The target is a bacterial protein containing a DUF1737 domain. The site considered here spans one face of a helix, nearby strand residues and the adjoining loops.

Target sequence: MADAPLTYRLLTGPDDHAFCQRVSDAIAEGYVLYGSPSVTSNGGQVIAAQAVVLPGFNATVGSESAQ

Starting antibody Fv: VH: QVQLVQSGAEVKKPGASVKVSCKASGYTFTDYLIHWVRQAPGQGLEWMGYIAPDSGDTSYHQNFKDRVTMTRDTSISTAYMELSRLRSDDTAVYYCARGSFSGNRKIGMAIWGQGTTVTVSS VL: DIVMSQSPSSLSASVGDRVTITCKSSQSLYSSFSKKELLAWYQQKPGKSPKLLIYWASNRESGVPDRFSGSGSGTDFTLTISSLQPEDFATYYCQQLYRPSTFGQGTKLEIK

A model of the two together, with the target as the first chain:
Amino acid sequence: MADAPLTYRLLTGPDDHAFCQRVSDAIAEGYVLYGSPSVTSNGGQVIAAQAVVLPGFNATVGSESAQ
Amino acid sequence: QVQLVQSGAEVKKPGASVKVSCKASGYTFTDYLIHWVRQAPGQGLEWMGYIAPDSGDTSYHQNFKDRVTMTRDTSISTAYMELSRLRSDDTAVYYCARGSFSGNRKIGMAIWGQGTTVTVSS
Amino acid sequence: DIVMSQSPSSLSASVGDRVTITCKSSQSLYSSFSKKELLAWYQQKPGKSPKLLIYWASNRESGVPDRFSGSGSGTDFTLTISSLQPEDFATYYCQQLYRPSTFGQGTKLEIK
């Protein structure tokens, strides 16, 4: 309930509708994408990852990788 | 102590533009979104968009996207909303309000400016 | 846009009455990211800026009297005033906080 807001979140999950919905909800709530998504396999399931950050995260950290 | 103070009332003719200012004090300006909401006489609240003051990123409602520009000057903790090609139905009180970024922070706008009346008449 | 439909559009009630105002959204307001209902309630008196009453559908803002409560989830939400006071004469708005944000059309509450 009273989770502290994190300026950086790495969202992970199977590459399915529920994961996409979580990312979409973060965007709708004002987070922006940070970096490209990543995928891996755990031997039978694709695991996707997408970082999101609050505006004001500080472009210093983000600008290094956002090229 | 936290407050948003808006510029004074404006009277404009159709076709003109108006730029309303919203000066923030009592908090770190770049930590919160600034939303703009208007209210025509006798009508409800209409969300126009927001600006993220740190990055300058904006999100506009489609009804205003081609006529509204939201900006800020972080050196004086001030947000601006400019509406161009004014029509008589743009007559309204225009509010700025501090919103949170989303997530686990309290949502909603607890801090509002006093409102700026813009009257558009020939 | 998510359409927010409030009902009733207006009502009259007496001091001491229990009042309910409903707000229905055209799609769920539950965020799987924050695990919260992205809905807020506001009170607005004539000539004044809106005042936040309720956030996350059911959390009362600091300084708001206990007689105000919010409930609901998904698409159906209710603001309840358990014992109406004379100072509660106002218009009440719900707001959904997805982007783009939208307000309900308002409910004008008049004291008989």

All structures and binding outcomes here are computed predictions, not assay results. Numbering is sequential along each chain. Binder residues carry the prefix VH or VL, and unprefixed residues belong to the target. Each round modifies the best design so far, called the parent.

Round 1 makes VH D57→H / VH N104→G / VL K35→E. The asparagine rests against D3, while the other two lack steady contacts. Predicted affinity improves, and all three substitutions are kept. The pose shifts: the histidine meets P55, and the VH G103 backbone hydrogen-bonds to Y31. A more flexible loop may help, but no substitution can be credited alone.

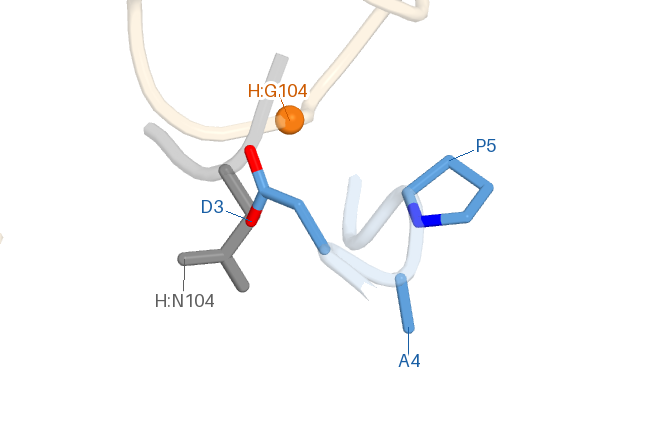
VH N104→G beside D3, A4 and P5, with the old side chain gray, the new residue orange and the target blue. Only one of the repeated predictions is pictured each time, with dashes for its possible hydrogen bonds; the text counts only contacts that most of the models share.

Round 2 makes VH F101→Y / VL R99→L. The phenylalanine lies against P5, and the arginine shares a backbone hydrogen bond with A28. The computed call is far better, and both carry forward. These contacts persist, and leucine adds packing against E29, perhaps fitting the helix end more snugly, although tyrosine may also contribute.

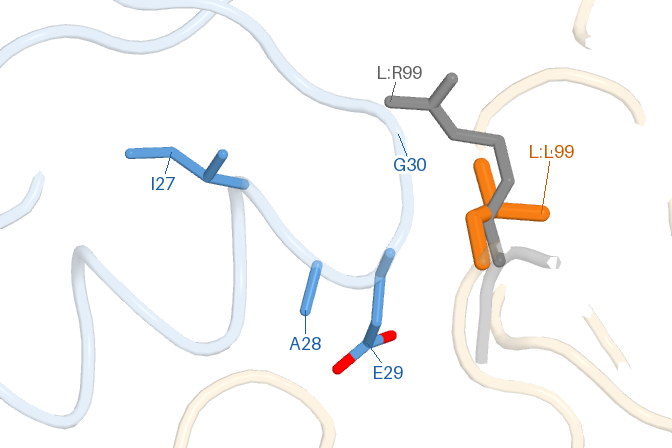
VL R99→L near I27, A28, E29 and G30.

Round 3 makes VH G103→M / VL F33→L. The glycine backbone hydrogen-bonds to L6 and Y31, while the phenylalanine nestles among R9, L11, D25, A26 and Y31. Swap these in and the model gives a far weaker binder, so the parent stays. No reliable pose emerges to show which site suffers.

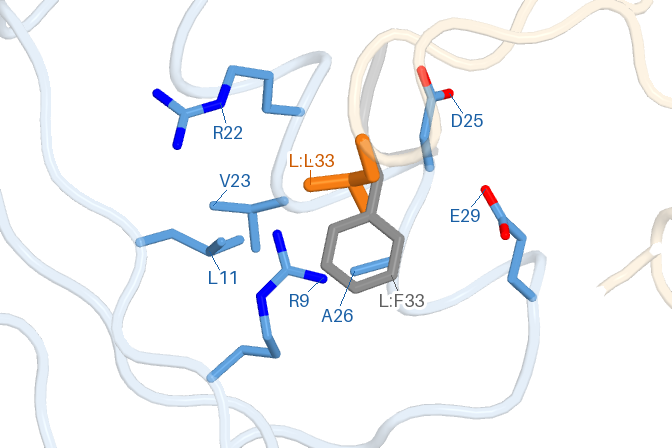
VL F33→L, overlaid on the parent's pose, near R9, L11, D25 and A26.

Round 4 makes VH G103→V alone, replacing the glycine bonded to L6 and Y31. Predicted affinity worsens, and glycine stays. Valine contacts L54 and P55 instead, which suggests that a branched side chain displaces the backbone and that the new packing cannot repay the lost hydrogen bonds.

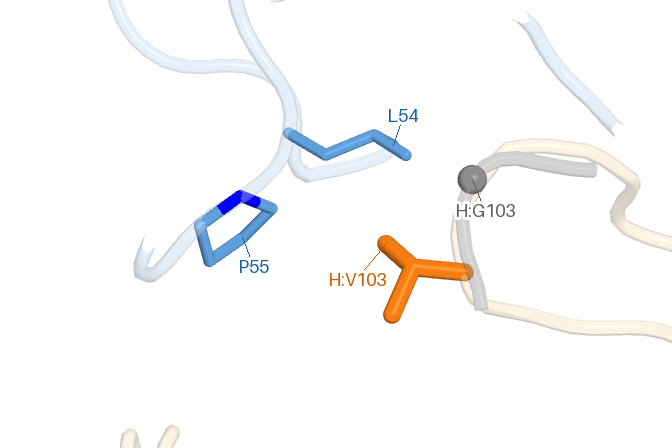
VH G103→V beside L54 and P55, with the parent overlaid on the new pose.

Round 5 makes VH H57→D / VL L29→I / VL L99→R. The histidine touches P55, VL L99 engages A28 and E29, and VL L29 has no steady partner. The computed call is worse, and the set is dropped. In a shifted pose, aspartate leaves P55 and arginine merely leans on A28. These two reversions plausibly explain the loss.

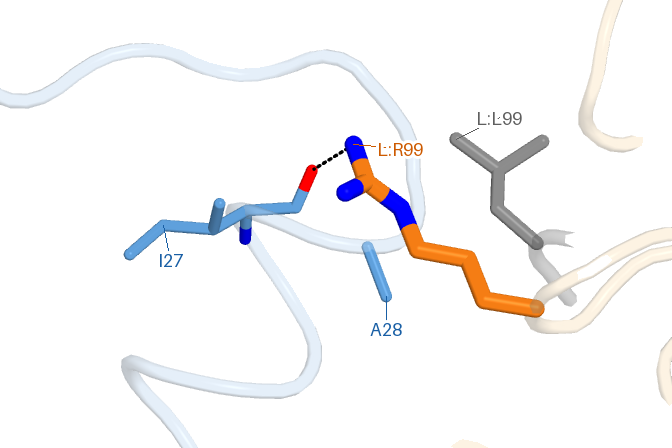
VL L99→R beside I27 and A28, with the parent overlaid on the new pose.

Round 6 makes VH G103→D / VH G104→F / VL S32→D. VH G103 bonds to L6 and Y31, VH G104 grazes P5, and the serine hydrogen-bonds to D25. With these in place, the binder is predicted to be weaker, and the parent stands. The L6 and Y31 bonds disappear, and VL D32 brings a negative charge close to D25. Either could be costly.

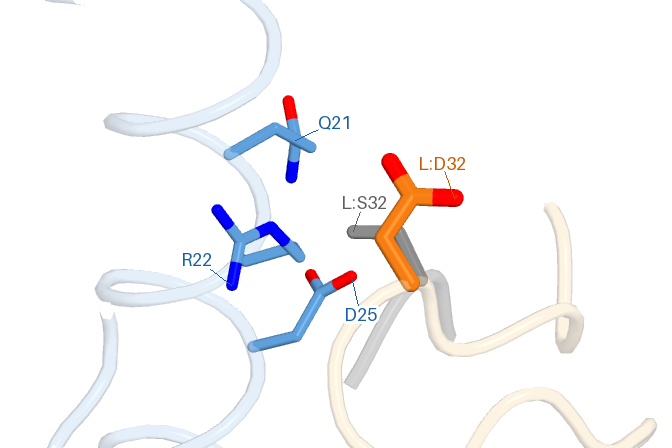
VL S32→D near Q21, R22 and D25.

Round 7 makes VH A110→G, at a CDR-H3 position without steady target contact. Predicted affinity is maintained, and the parent is retained. Glycine makes no contact either, so the methyl group appears dispensable.

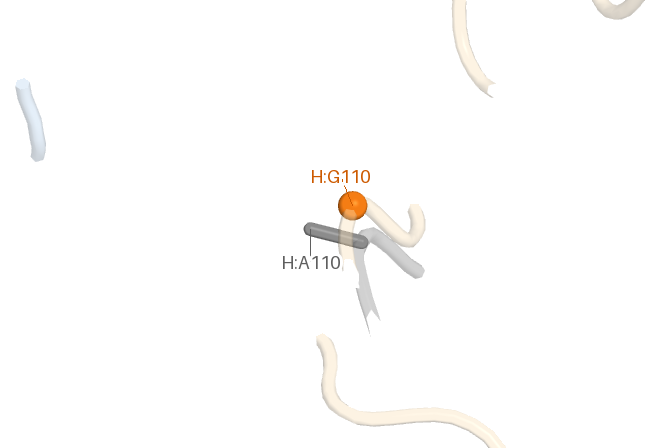
VH A110→G, with no target residue close enough to draw.

Round 8 makes VH G103→I / VL F33→Y, changing the glycine bonded to L6 and Y31 and the ring seated against L11 and A26. The computed call is far worse, and neither is kept. The model settles on no dependable pose. Bulk at VH 103 is a likely liability, given round 4, but the tyrosine's share is unknown.

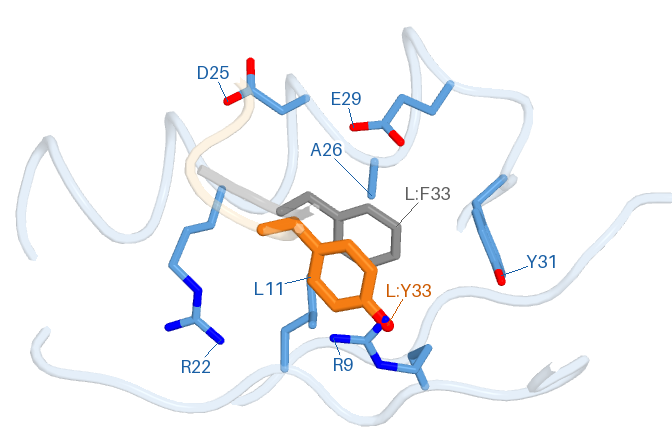
VL F33→Y, overlaid on the parent's pose, near R9, L11, A26 and Y31.

Round 9 makes VH G103→I / VH G104→R / VL S34→F. The glycines lie along P5, L6 and Y31, and the serine hydrogen-bonds to E29. Swap these in and predicted binding ends up far weaker, so all are discarded. Without a trustworthy pose, loop crowding and loss of the serine hydroxyl are only possible causes.

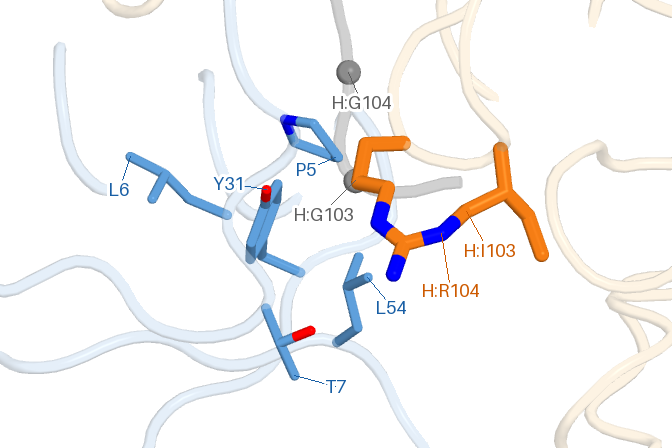
VH G103→I / VH G104→R, overlaid on the parent's pose, near P5, L6 and Y31.

Round 10 makes VH Y50→F / VH Y101→Q. The first tyrosine brushes G30, and the second lies against P5. Predicted affinity declines, and both tyrosines stay. Glutamine still reaches P5, but the pose shifts and VH R105 loses its salt bridge to D3. An aromatic face may suit the proline better.

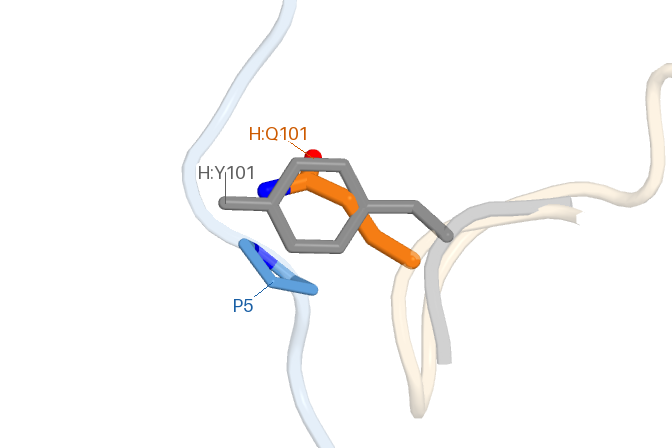
VH Y101→Q beside P5.

Round 11 makes VH G99→T, where the glycine has no steady target contact. The computed call is better, and this variant becomes the parent. Threonine has no steady contact either, but the pose shifts, bringing VH Y32 onto D3 and A4 and VH L33 onto F57. The bond from VH G103 to Y31 and the VH R105 salt bridge are lost. Threonine probably acts indirectly, by shaping CDR-H3.

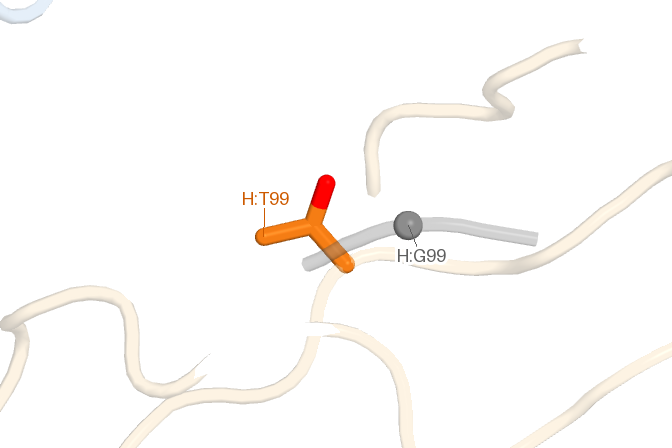
VH G99→T, with no target residue close enough to draw.

Round 12 makes VH Y32→V / VH D54→N / VL F33→I. The tyrosine covers D3 and A4, the aspartate touches F57 and hydrogen-bonds to N58, and the phenylalanine occupies the patch around L11. Together the substitutions yield a far weaker predicted binder, which is set aside. Valine and asparagine scarcely reach the target, while isoleucine stays on the patch but loses D25 and V52. The damage may be spread across all three sites.

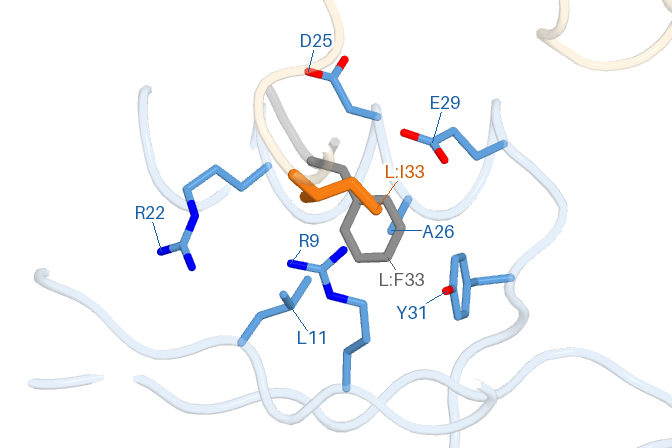
VL F33→I among R9, L11, R22, A26 and Y31.

Round 13 makes VH H57→M / VL L38→H. The histidine lies over P55 and G56, and the leucine against E29. Predicted affinity worsens, leaving the parent in place. Methionine keeps only P55, and although VL H38 hydrogen-bonds to E29, VH K106 no longer packs there. The added bond apparently fails to offset the losses.

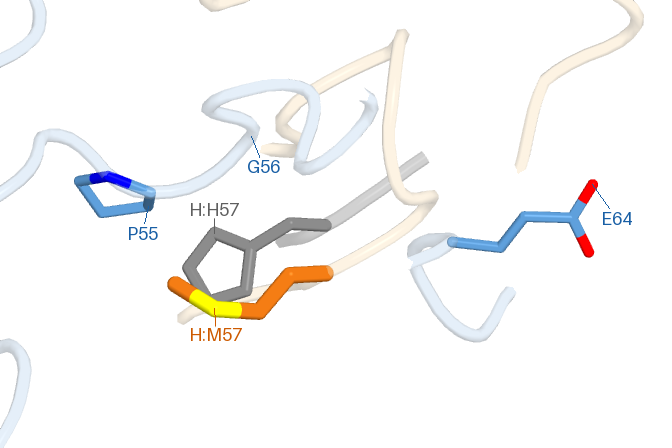
VH H57→M near P55, G56 and E64.

Round 14 makes VH T30→L / VH Y32→N / VH G104→S. The threonine skims F57, the tyrosine covers D3 and A4, and the glycine now shares a backbone hydrogen bond with L6. The computed call is far worse, and none is kept. Leucine still skims F57, but the tyrosine's packing and the L6 bond fade, and VH D54 loosens from N58. The latter two substitutions are the likelier causes.

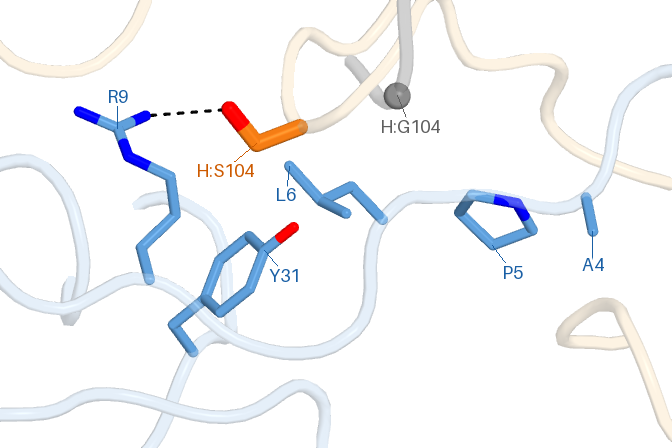
VH G104→S near A4, P5, L6, R9 and Y31.

Round 15 makes VL S32→N / VL S34→D. The first serine hydrogen-bonds to R22 and D25, the second to E29. Swap these in and the variant is expected to bind much like the parent, which stays. Asparagine preserves the D25 bonds, while aspartate forms a salt bridge with R9 but sits near E29, so attraction and repulsion may cancel.

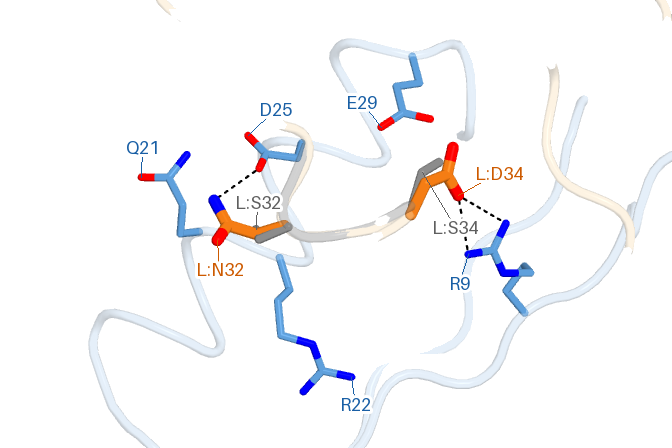
VL S32→N / VL S34→D near R9, R22, D25 and E29.

Round 16 makes VH H57→F, replacing the ring over P55 and G56. Predicted affinity holds steady, and histidine stays. Phenylalanine touches the same residues, suggesting that a flat ring matters more here than polarity.

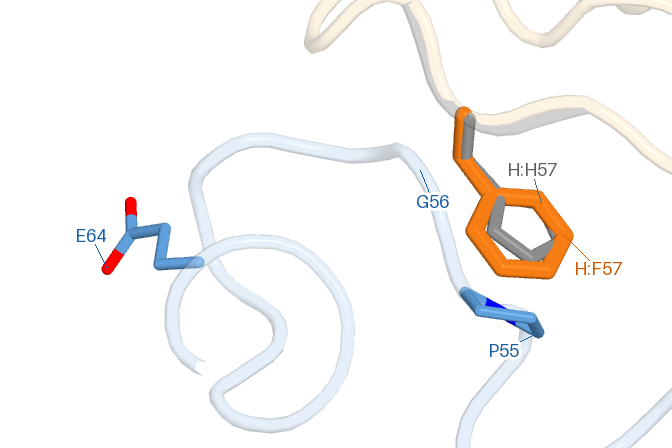
VH H57→F near P55, G56 and E64.

Round 17 makes VH H57→A / VH Y101→K / VL S32→F. The histidine covers P55 and G56, the tyrosine spans D3 to P5, and the serine bonds to R22 and D25. The computed call is far worse, and the parent stands. Alanine keeps only P55, lysine just grazes D3, and phenylalanine lacks the serine's side-chain hydrogen bonds. These losses probably add up.

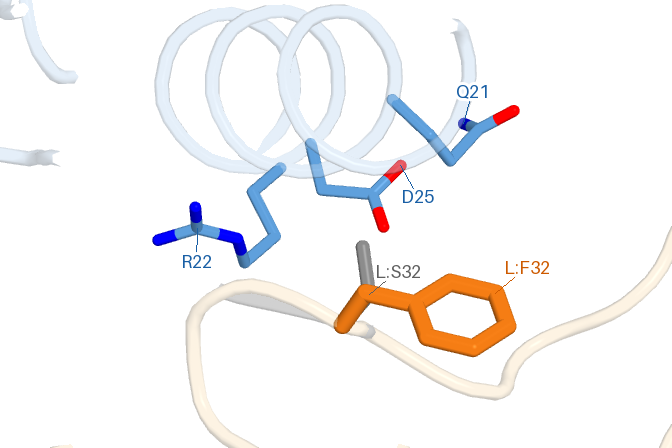
VL S32→F near Q21, R22 and D25.

Round 18 makes VL Y30→N, where the tyrosine only brushes D25. With this swap, modelled binding ends up about the same, and the parent is retained. Asparagine is equally peripheral, so the ring seems to contribute little.

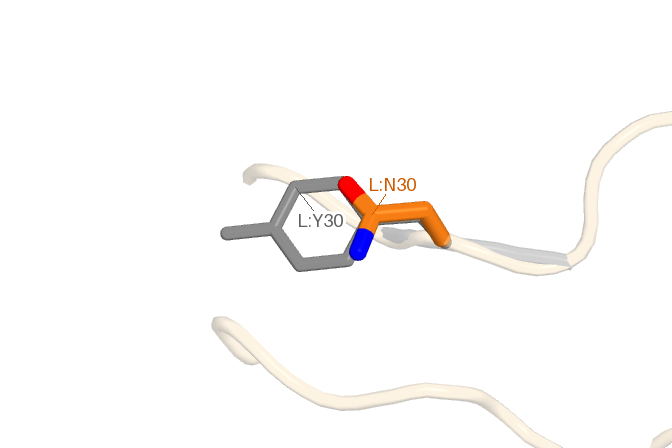
VL Y30→N, with no target residue close enough to draw.

The best design comes from round 11 and is predicted to bind far better than the start. It carries VH D57→H / VH G99→T / VH F101→Y / VH N104→G / VL K35→E / VL R99→L.

Final sequence: VH: QVQLVQSGAEVKKPGASVKVSCKASGYTFTDYLIHWVRQAPGQGLEWMGYIAPDSGHTSYHQNFKDRVTMTRDTSISTAYMELSRLRSDDTAVYYCARTSYSGGRKIGMAIWGQGTTVTVSS VL: DIVMSQSPSSLSASVGDRVTITCKSSQSLYSSFSEKELLAWYQQKPGKSPKLLIYWASNRESGVPDRFSGSGSGTDFTLTISSLQPEDFATYYCQQLYLPSTFGQGTKLEIK

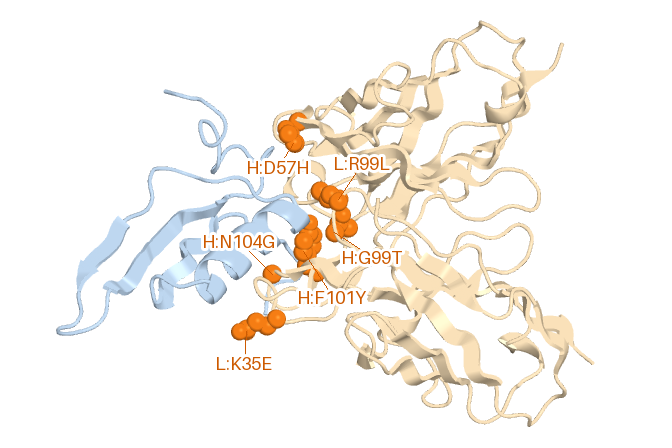
The final complex, with the target pale blue, the binder pale orange and side chains that differ from the start as orange spheres.

Along the target's helix, the predictions favor phenylalanine at VL 33, seated against L11, A26, Y31 and V52. Small polar residues at VL 31, 32 and 34 supply hydrogen bonds to D25 and E29, and leucines at VL 38 and 99 pack against E29. At the target's loops, they favor tyrosines at VH 32 and 101 over D3 to P5, aspartate at VH 54 for N58, and a ring at VH 57 over P55 and G56. CDR-H3 fares best with threonine at VH 99 and glycines at VH 103 and 104, which probably let its backbone approach L6.

The predictions argue against enlarging those glycines, removing the contacting rings, or putting bulky residues at VL 32 and 34. Of these liabilities, only valine at VH 103 is tested alone, so the others remain inferences from combined substitutions.